The target is antibiotic biosynthesis monooxygenase from a Myxococcales bacterium.

Target sequence: MSTTNHHVQVIARLQVQPDKVEPMLDLMTRLSESSKAAPGNVRFDVLQCDGDPTAFVTHETWANAAAADAHMGSGYVGQALAALGTMLAAEPAIVRYTQIA

Starting antibody (heavy chain HC and light chain LC, each numbered sequentially): VH: QVQLQQSGAELVRPGTSVKISCKASGYTDDYSKIGWVKQRPGHGLEWIGDIDLDSGETNYNEKFKGKATLTADTSSSTAYMQLSSLTSEDSAVYFCATEDFFSSYWGQGTTLTVSS VL: DIQMTQSSSSFSVSLGDRTTITCKASEDILKFVAWFQQKPGNAPRLLISGFNQLATGVPSRFSGSGSGKDYTLSITSLQTEDVATYYCQQLRNYPLTFGGGTKLEIK

Predicted complex (target, then binder):
Amino acid sequence: MSTTNHHVQVIARLQVQPDKVEPMLDLMTRLSESSKAAPGNVRFDVLQCDGDPTAFVTHETWANAAAADAHMGSGYVGQALAALGTMLAAEPAIVRYTQIA
Amino acid sequence: QVQLQQSGAELVRPGTSVKISCKASGYTDDYSKIGWVKQRPGHGLEWIGDIDLDSGETNYNEKFKGKATLTADTSSSTAYMQLSSLTSEDSAVYFCATEDFFSSYWGQGTTLTVSS
Amino acid sequence: DIQMTQSSSSFSVSLGDRTTITCKASEDILKFVAWFQQKPGNAPRLLISGFNQLATGVPSRFSGSGSGKDYTLSITSLQTEDVATYYCQQLRNYPLTFGGGTKLEIK
């Protein structure tokens, strides 16, 4: 018999242009504040890559799919994505995962 | 749901200035940007610039620098666009619109007619 | 500035047909593109955001696709209410330029 974690895990991989690192730090801080206040948020961590300051990852945990969907369709995420458009160096990757270990 | 209400039509003489307002209601996100768009008959849509209602930060299309000035009153959630040194080329419908990744809500448009 | 080119300024299609409207960017826009519908006397209406995401209240016969510089708006089973002018807009870099528009007419 296996146990199933019903939490939704989300990892976003983001890479910004070299001159956009400082604006990105500000943007991610504000996004983290809004996301942690959102219903059903369990975790919202933002990580910057050691050795490559332009590369960022979010690790998000949501109580269920409905909470993750509401977050992703929210006004504050839409605003964050709009700001990212002029900052990105590569196509963003936002993917949902199931925790297995 | 966001609603944008623009000020009414304007009939003005060349060489004067006009100020068009765009009041936002029903939405007050920290990242709210309002864009401005010009549409002359037969010319499609031209992006003029945007303004952040919270910070007042602006971005302009270089074509409209010196012509358009964007301001905001954060307490009333109102964006303004002033057009200066008006000529017949400025006769158009002007729209304000929200600039979000997932949505775009538009004002009803403000018709400006510059006539001698 | 990033230029957005819609190769057809207008064309005619039959009711019930499938049609496509194309938009080409002068540089990679990383799928930061939106599609709008505008009827005479009205403000534009968002149809598609983020290159392929259907906006709220927009019928499922509309869809978007593309990558890099090349983007397409598709309309299946064309209806009379779809007669309009369609614009793409890139949201990748300032100024946030529009395509020139494509007017869709019924034969």

All structures and binding effects here are computed, not measured.

## Design 1

LC Phe32 rests on the target's Gly85, Leu88 and Pro92, while LC Arg92 hydrogen-bonds to its backbone at Gly85, Thr86 and Leu88. What does LC Phe32→Ser + LC Arg92→Asn do?

Prediction: Binding is expected to weaken sharply, and no reliable pose emerges. Losing both a ring and a long hydrogen-bond donor probably undermines the light chain's hold.

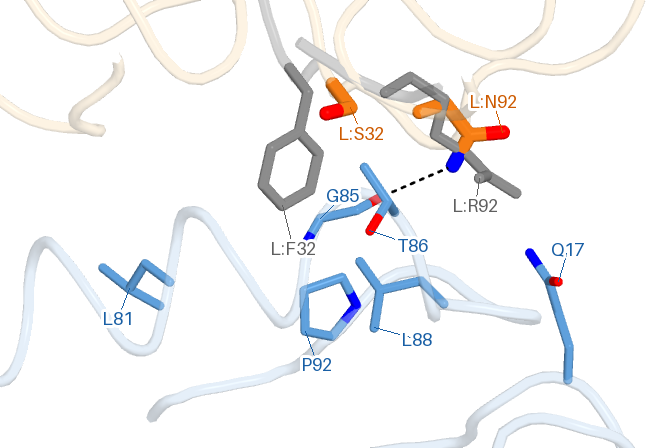
LC Phe32→Ser and Arg92→Asn near target Gly85, Thr86, Leu88 and Pro92, with old side chains gray, new ones orange and target residues blue. In every panel, a dashed line is a polar contact in that particular model; the text follows the consensus of the predictions, so the two can differ.

## Design 2

HC Tyr31 lies against target Arg30 and Gln79; HC Glu99 grazes Gln79 and Ala82. How does HC Tyr31→Trp + HC Glu99→His fare?

Prediction: Binding is essentially unchanged. Trp31 adds target Leu27, Leu31, Tyr76 and Ala80 and hydrogen-bonds to Ser34, while His99 only brushes Ala82. The broader contact brings no net gain, so the starting antibody remains the working design.

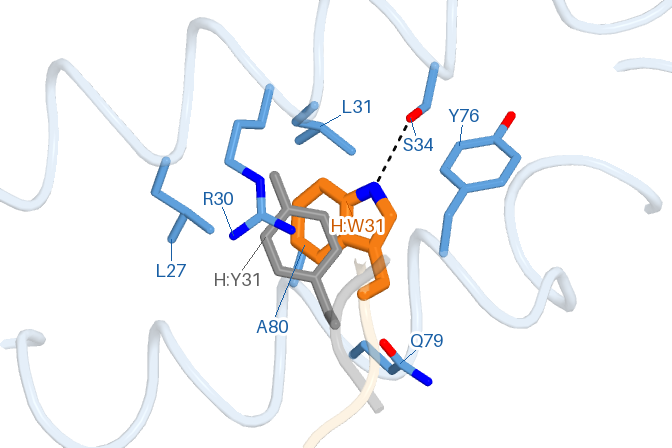
HC Tyr31→Trp among target Leu27, Arg30, Leu31, Ser34, Tyr76, Gln79 and Ala80.

## Design 3

HC Asp29 has no stable partner. HC Phe101 covers target Gly78 and Leu81, with a backbone hydrogen bond to Gly78. What follows from HC Asp29→Thr + HC Phe101→Trp?

Prediction: The effect is negative. Trp101 keeps the same contacts and Thr29 finds none, leaving the decline unexplained.

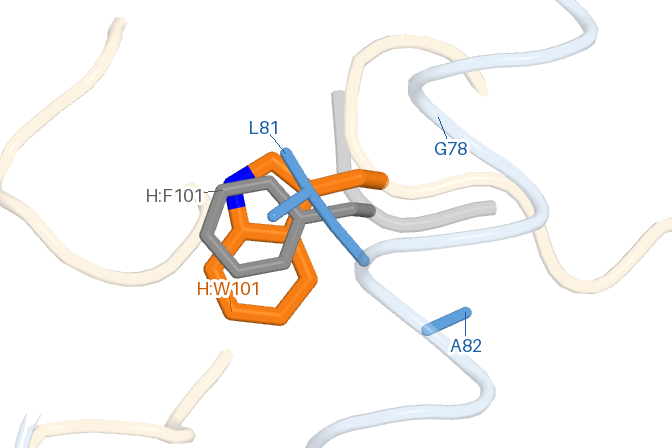
HC Phe101→Trp beside target Gly78, Leu81 and Ala82.

## Design 4

LC Leu30 meets target Leu88 and Ala90; LC Leu91 skims Gly85. What about LC Leu30→Phe + LC Leu91→Gly?

Prediction: The pair is expected to help and becomes the working design. Phe30 spans the target loop from Leu88 to Glu91, and Gly91 lightly touches Gly85 and Thr86. LC Arg92 loses its bond to target Leu88, and LC Asp28 nears the like-charged Glu91. The ring's wider coverage may outweigh these costs, though removing the Leu91 side chain could also matter.

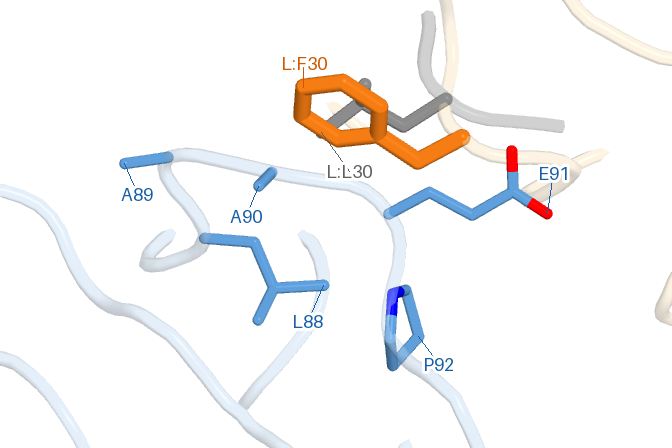
LC Leu30→Phe along target Leu88 through Pro92.

## Design 5

With LC Phe30 on that loop and LC Gly91 just reaching target Gly85 and Thr86, how does LC Phe30→Leu + LC Gly91→Tyr compare?

Prediction: The effect is strongly negative, with no trustworthy pose. The starting antibody accommodates Leu30, so crowding by Tyr91 is a plausible cause.

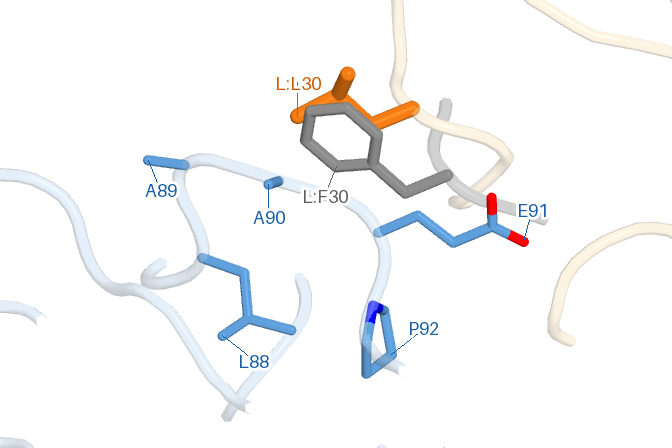
LC Phe30→Leu near target Leu88 through Pro92.

## Design 6

LC Tyr94 leans on target Thr86, and LC Phe30 covers Leu88 through Glu91. What comes of LC Phe30→Leu + LC Tyr94→Leu?

Prediction: These mutations are expected to hurt. Leu94 still meets Thr86, but Leu30 misses Ala89. LC Arg92 regains its bond to target Leu88 and the charge repulsion eases, yet this apparently cannot compensate for the lost rings.

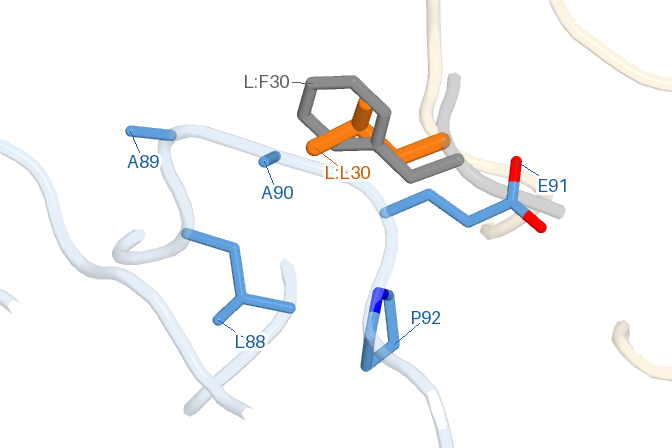
LC Phe30→Leu against target Leu88, Ala89, Ala90 and Glu91.

## Design 7

HC Phe102 sits on target Met72, Gly73, Val77, Gly78 and Leu81. What happens with HC Phe102→Leu + LC Phe30→Leu, the latter on the Leu88 loop?

Prediction: Binding is expected to weaken greatly. Leu102 retains only Gly73, and Leu30 again misses Ala89. Glycines leave a helix surface exposed, which a flat ring probably covers better than a branched chain.

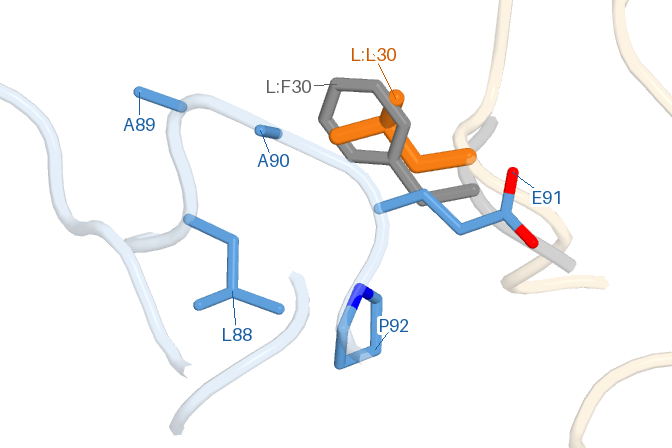
LC Phe30→Leu at the target loop from Leu88 to Pro92.

## Design 8

HC Asp100 now rests on target Gly78 and Gln79, and LC Phe30 on Leu88 through Glu91. What is the effect of HC Asp100→His + LC Phe30→Asp?

Prediction: It is heavily negative, and the complex cannot be placed reliably. Asp30 would put a negative charge beside nonpolar residues and target Glu91, a likely mismatch, though His100 may contribute.

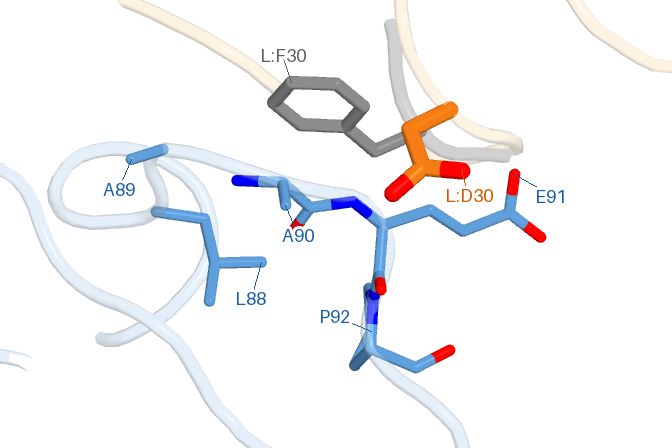
LC Phe30→Asp, overlaid on the earlier pose, near target Leu88 through Pro92.

## Design 9

Return to HC Phe102 on the target's Met72–Leu81 patch and LC Phe30 on its Leu88 loop. How does HC Phe102→Met + LC Phe30→Leu perform?

Prediction: The pair is expected to hurt badly. Met102 only grazes Met72 and Gly73, and Leu30 keeps just Ala90, although HC Phe101 picks up target Ala82. Hydrophobicity without the ring's shape seems insufficient.

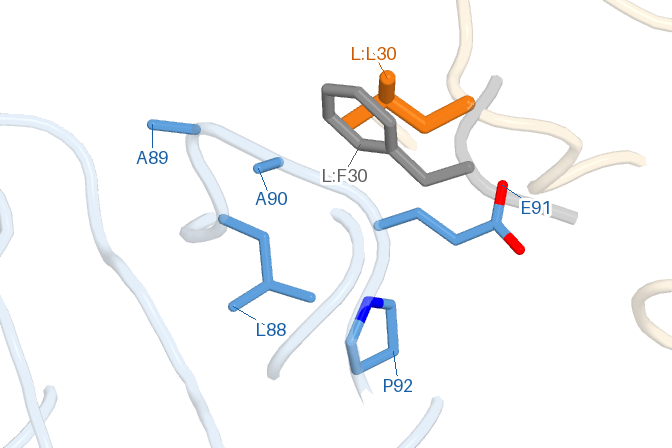
LC Phe30→Leu beside target Ala90 and its neighbors.

## Design 10

LC Lys31 forms a salt bridge with target Glu91, and LC Tyr94 contacts Thr86. Where does LC Lys31→Gly + LC Tyr94→Glu lead?

Prediction: The net effect is neutral. Both interactions fade, and HC Phe101 and Phe102 loosen around target Gly78. New contacts, LC Phe51 with target Leu81 and LC Arg92 with Gly85, may compensate. The working design stays.

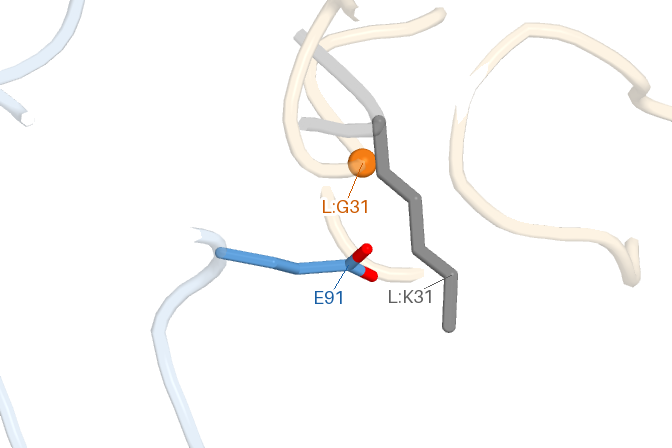
LC Lys31→Gly opposite target Glu91.

## Design 11

HC Asp29 now brushes target Gln79, while HC Phe101 holds Gly78 and Leu81. What does HC Asp29→Tyr + HC Phe101→Trp bring?

Prediction: Binding stays about level. Tyr29 settles on Gly75 and Gln79, and Trp101 again reproduces the old contacts. The larger ring at 101 shows no evident advantage, and neither mutation is retained.

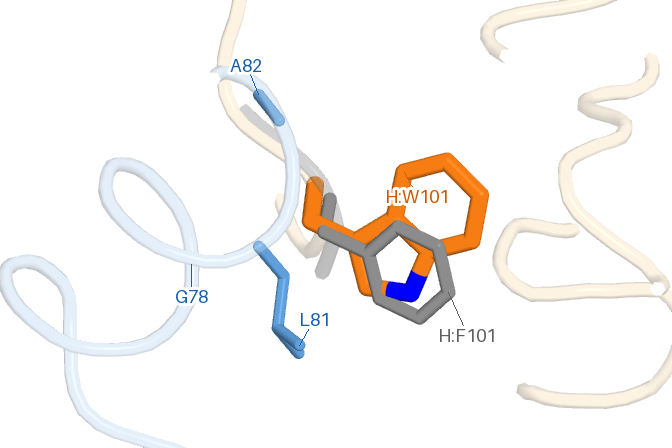
HC Phe101→Trp over target Gly78, Leu81 and Ala82.

## Design 12

In the working design, HC Tyr31 and Ser32 both merely skim target Gln79. How about HC Tyr31→Phe + HC Ser32→Asp?

Prediction: Little change is expected, and the pair is set aside. Both replacements remain peripheral. HC Asp100 gains a backbone bond to Gln79, perhaps offsetting the packing that it and HC Phe102 lose around target Gly78.

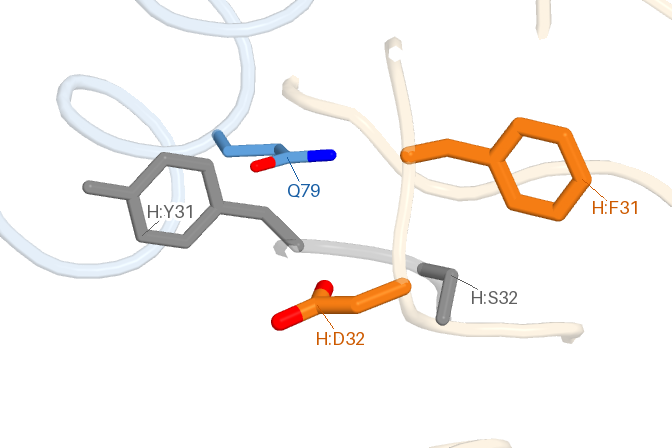
HC Tyr31→Phe and Ser32→Asp near target Gln79, with the old binder overlaid on the new pose.

## Design 13

HC Asp29 and Tyr31 each have only a glancing contact with target Gln79. What results from HC Asp29→Tyr + HC Tyr31→Asn?

Prediction: The effect is severely negative, with no dependable pose. Tyr29 is tolerated in design 11, so suspicion falls on small, polar Asn31, which would suit the nearby target leucines poorly.

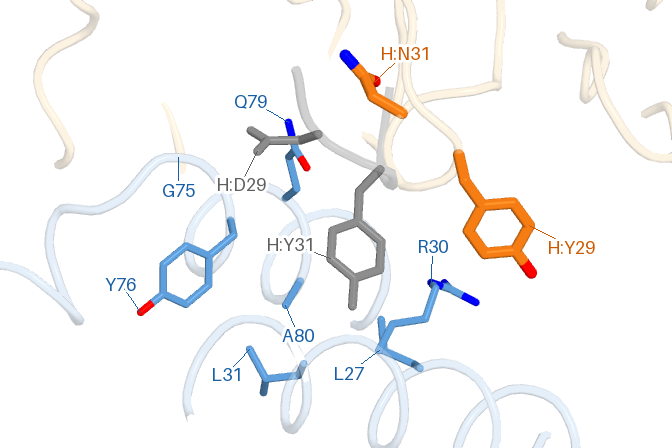
HC Asp29→Tyr and Tyr31→Asn near target Leu27, Arg30, Leu31, Gly75 and Gln79.

## Design 14

Starting from those same light contacts with target Gln79, what does HC Asp29→Phe + HC Tyr31→Phe do?

Prediction: The pair is expected to strengthen binding and becomes the working design. Phe31 nestles among target Leu27, Arg30, Leu31, Tyr76, Gln79 and Ala80, its backbone bonding to Gln79. HC Tyr27 gains a hydrogen bond to Gln79, and HC Asp30 one to Arg30. Phe29 itself hardly touches the target. Since Phe31 stays peripheral in design 12, Phe29 may help by reshaping the loop.

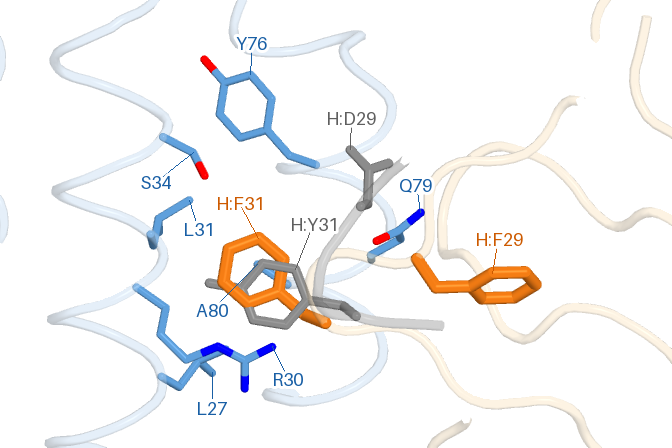
HC Asp29→Phe and Tyr31→Phe at target Leu27, Arg30, Leu31, Tyr76, Gln79 and Ala80.

## Design 15

HC Asp30 makes backbone hydrogen bonds with target Arg30 and Gln79, and HC Phe102 covers the Met72–Leu81 patch. How does HC Asp30→Met + HC Phe102→Leu fare?

Prediction: The effect is negative. Met30 packs against Arg30, Leu31 and Ala80, keeping only the Gln79 bond. Leu102 reaches just Gly73 and Gly78, again suggesting that this patch needs the ring.

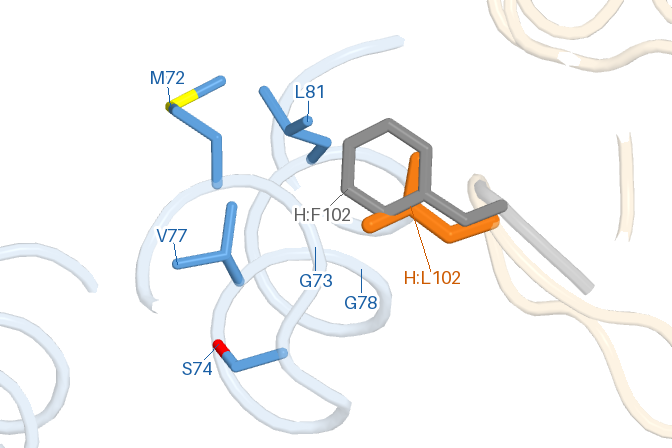
HC Phe102→Leu facing target Met72, Gly73, Val77, Gly78 and Leu81.

## Design 16

HC Phe101 lies on target Gly78 and Leu81; LC Asn93 grazes Gln17 and Thr86. What follows from HC Phe101→His + LC Asn93→Val?

Prediction: Binding is expected to weaken. His101 preserves the contacts, backbone bond included, while Val93 has no steady partner. A more polar ring may suit Leu81 less well, but either mutation could be responsible.

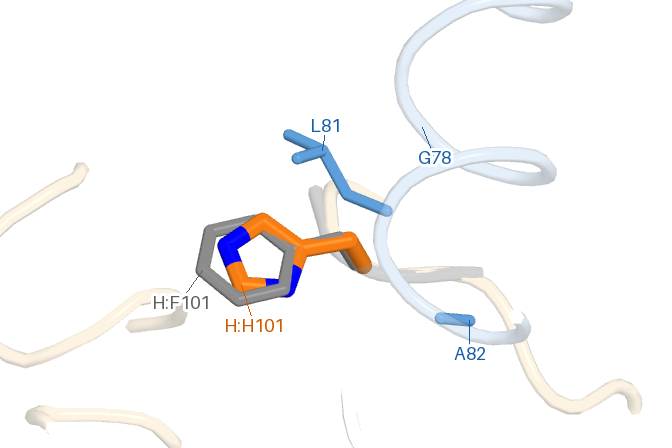
HC Phe101→His beside target Gly78, Leu81 and Ala82.

## What the predictions favor

Design 14 is best overall, with a confidently modelled interface and far stronger predicted binding than the start. It carries HC Asp29→Phe + HC Tyr31→Phe + LC Leu30→Phe + LC Leu91→Gly.

Final sequence: VH: QVQLQQSGAELVRPGTSVKISCKASGYTFDFSKIGWVKQRPGHGLEWIGDIDLDSGETNYNEKFKGKATLTADTSSSTAYMQLSSLTSEDSAVYFCATEDFFSSYWGQGTTLTVSS VL: DIQMTQSSSSFSVSLGDRTTITCKASEDIFKFVAWFQQKPGNAPRLLISGFNQLATGVPSRFSGSGSGKDYTLSITSLQTEDVATYYCQQGRNYPLTFGGGTKLEIK

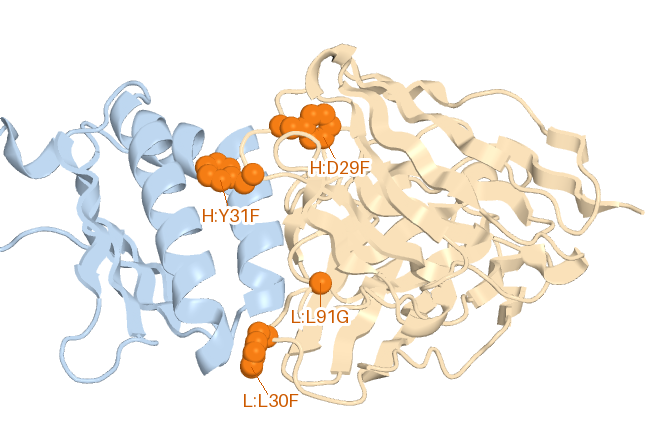
The final complex, with the target pale blue, the binder pale orange and the changed side chains as orange spheres.

The predictions favor phenylalanine on the target's largely nonpolar patches: HC 31 by Leu27 and Leu31, HC 101 and 102 around Gly78 and Leu81, and LC 30 and 32 along Gly85 through Pro92. HC Phe29 and LC Gly91 accompany the gains, perhaps indirectly. Hydrogen bonds from HC Tyr27, Thr28, Asp30 and Phe31 converge on target Gln79, and LC Arg92 again bonds to the backbone of target Leu88. The LC Lys31 salt bridge and LC Tyr94 appear more negotiable.

Because mutations come in pairs, individual effects remain inferences. Still, the predictions argue against leucine or methionine at HC 102, leucine or aspartate at LC 30, tyrosine at LC 91, and small polar residues at HC 31 or LC 32.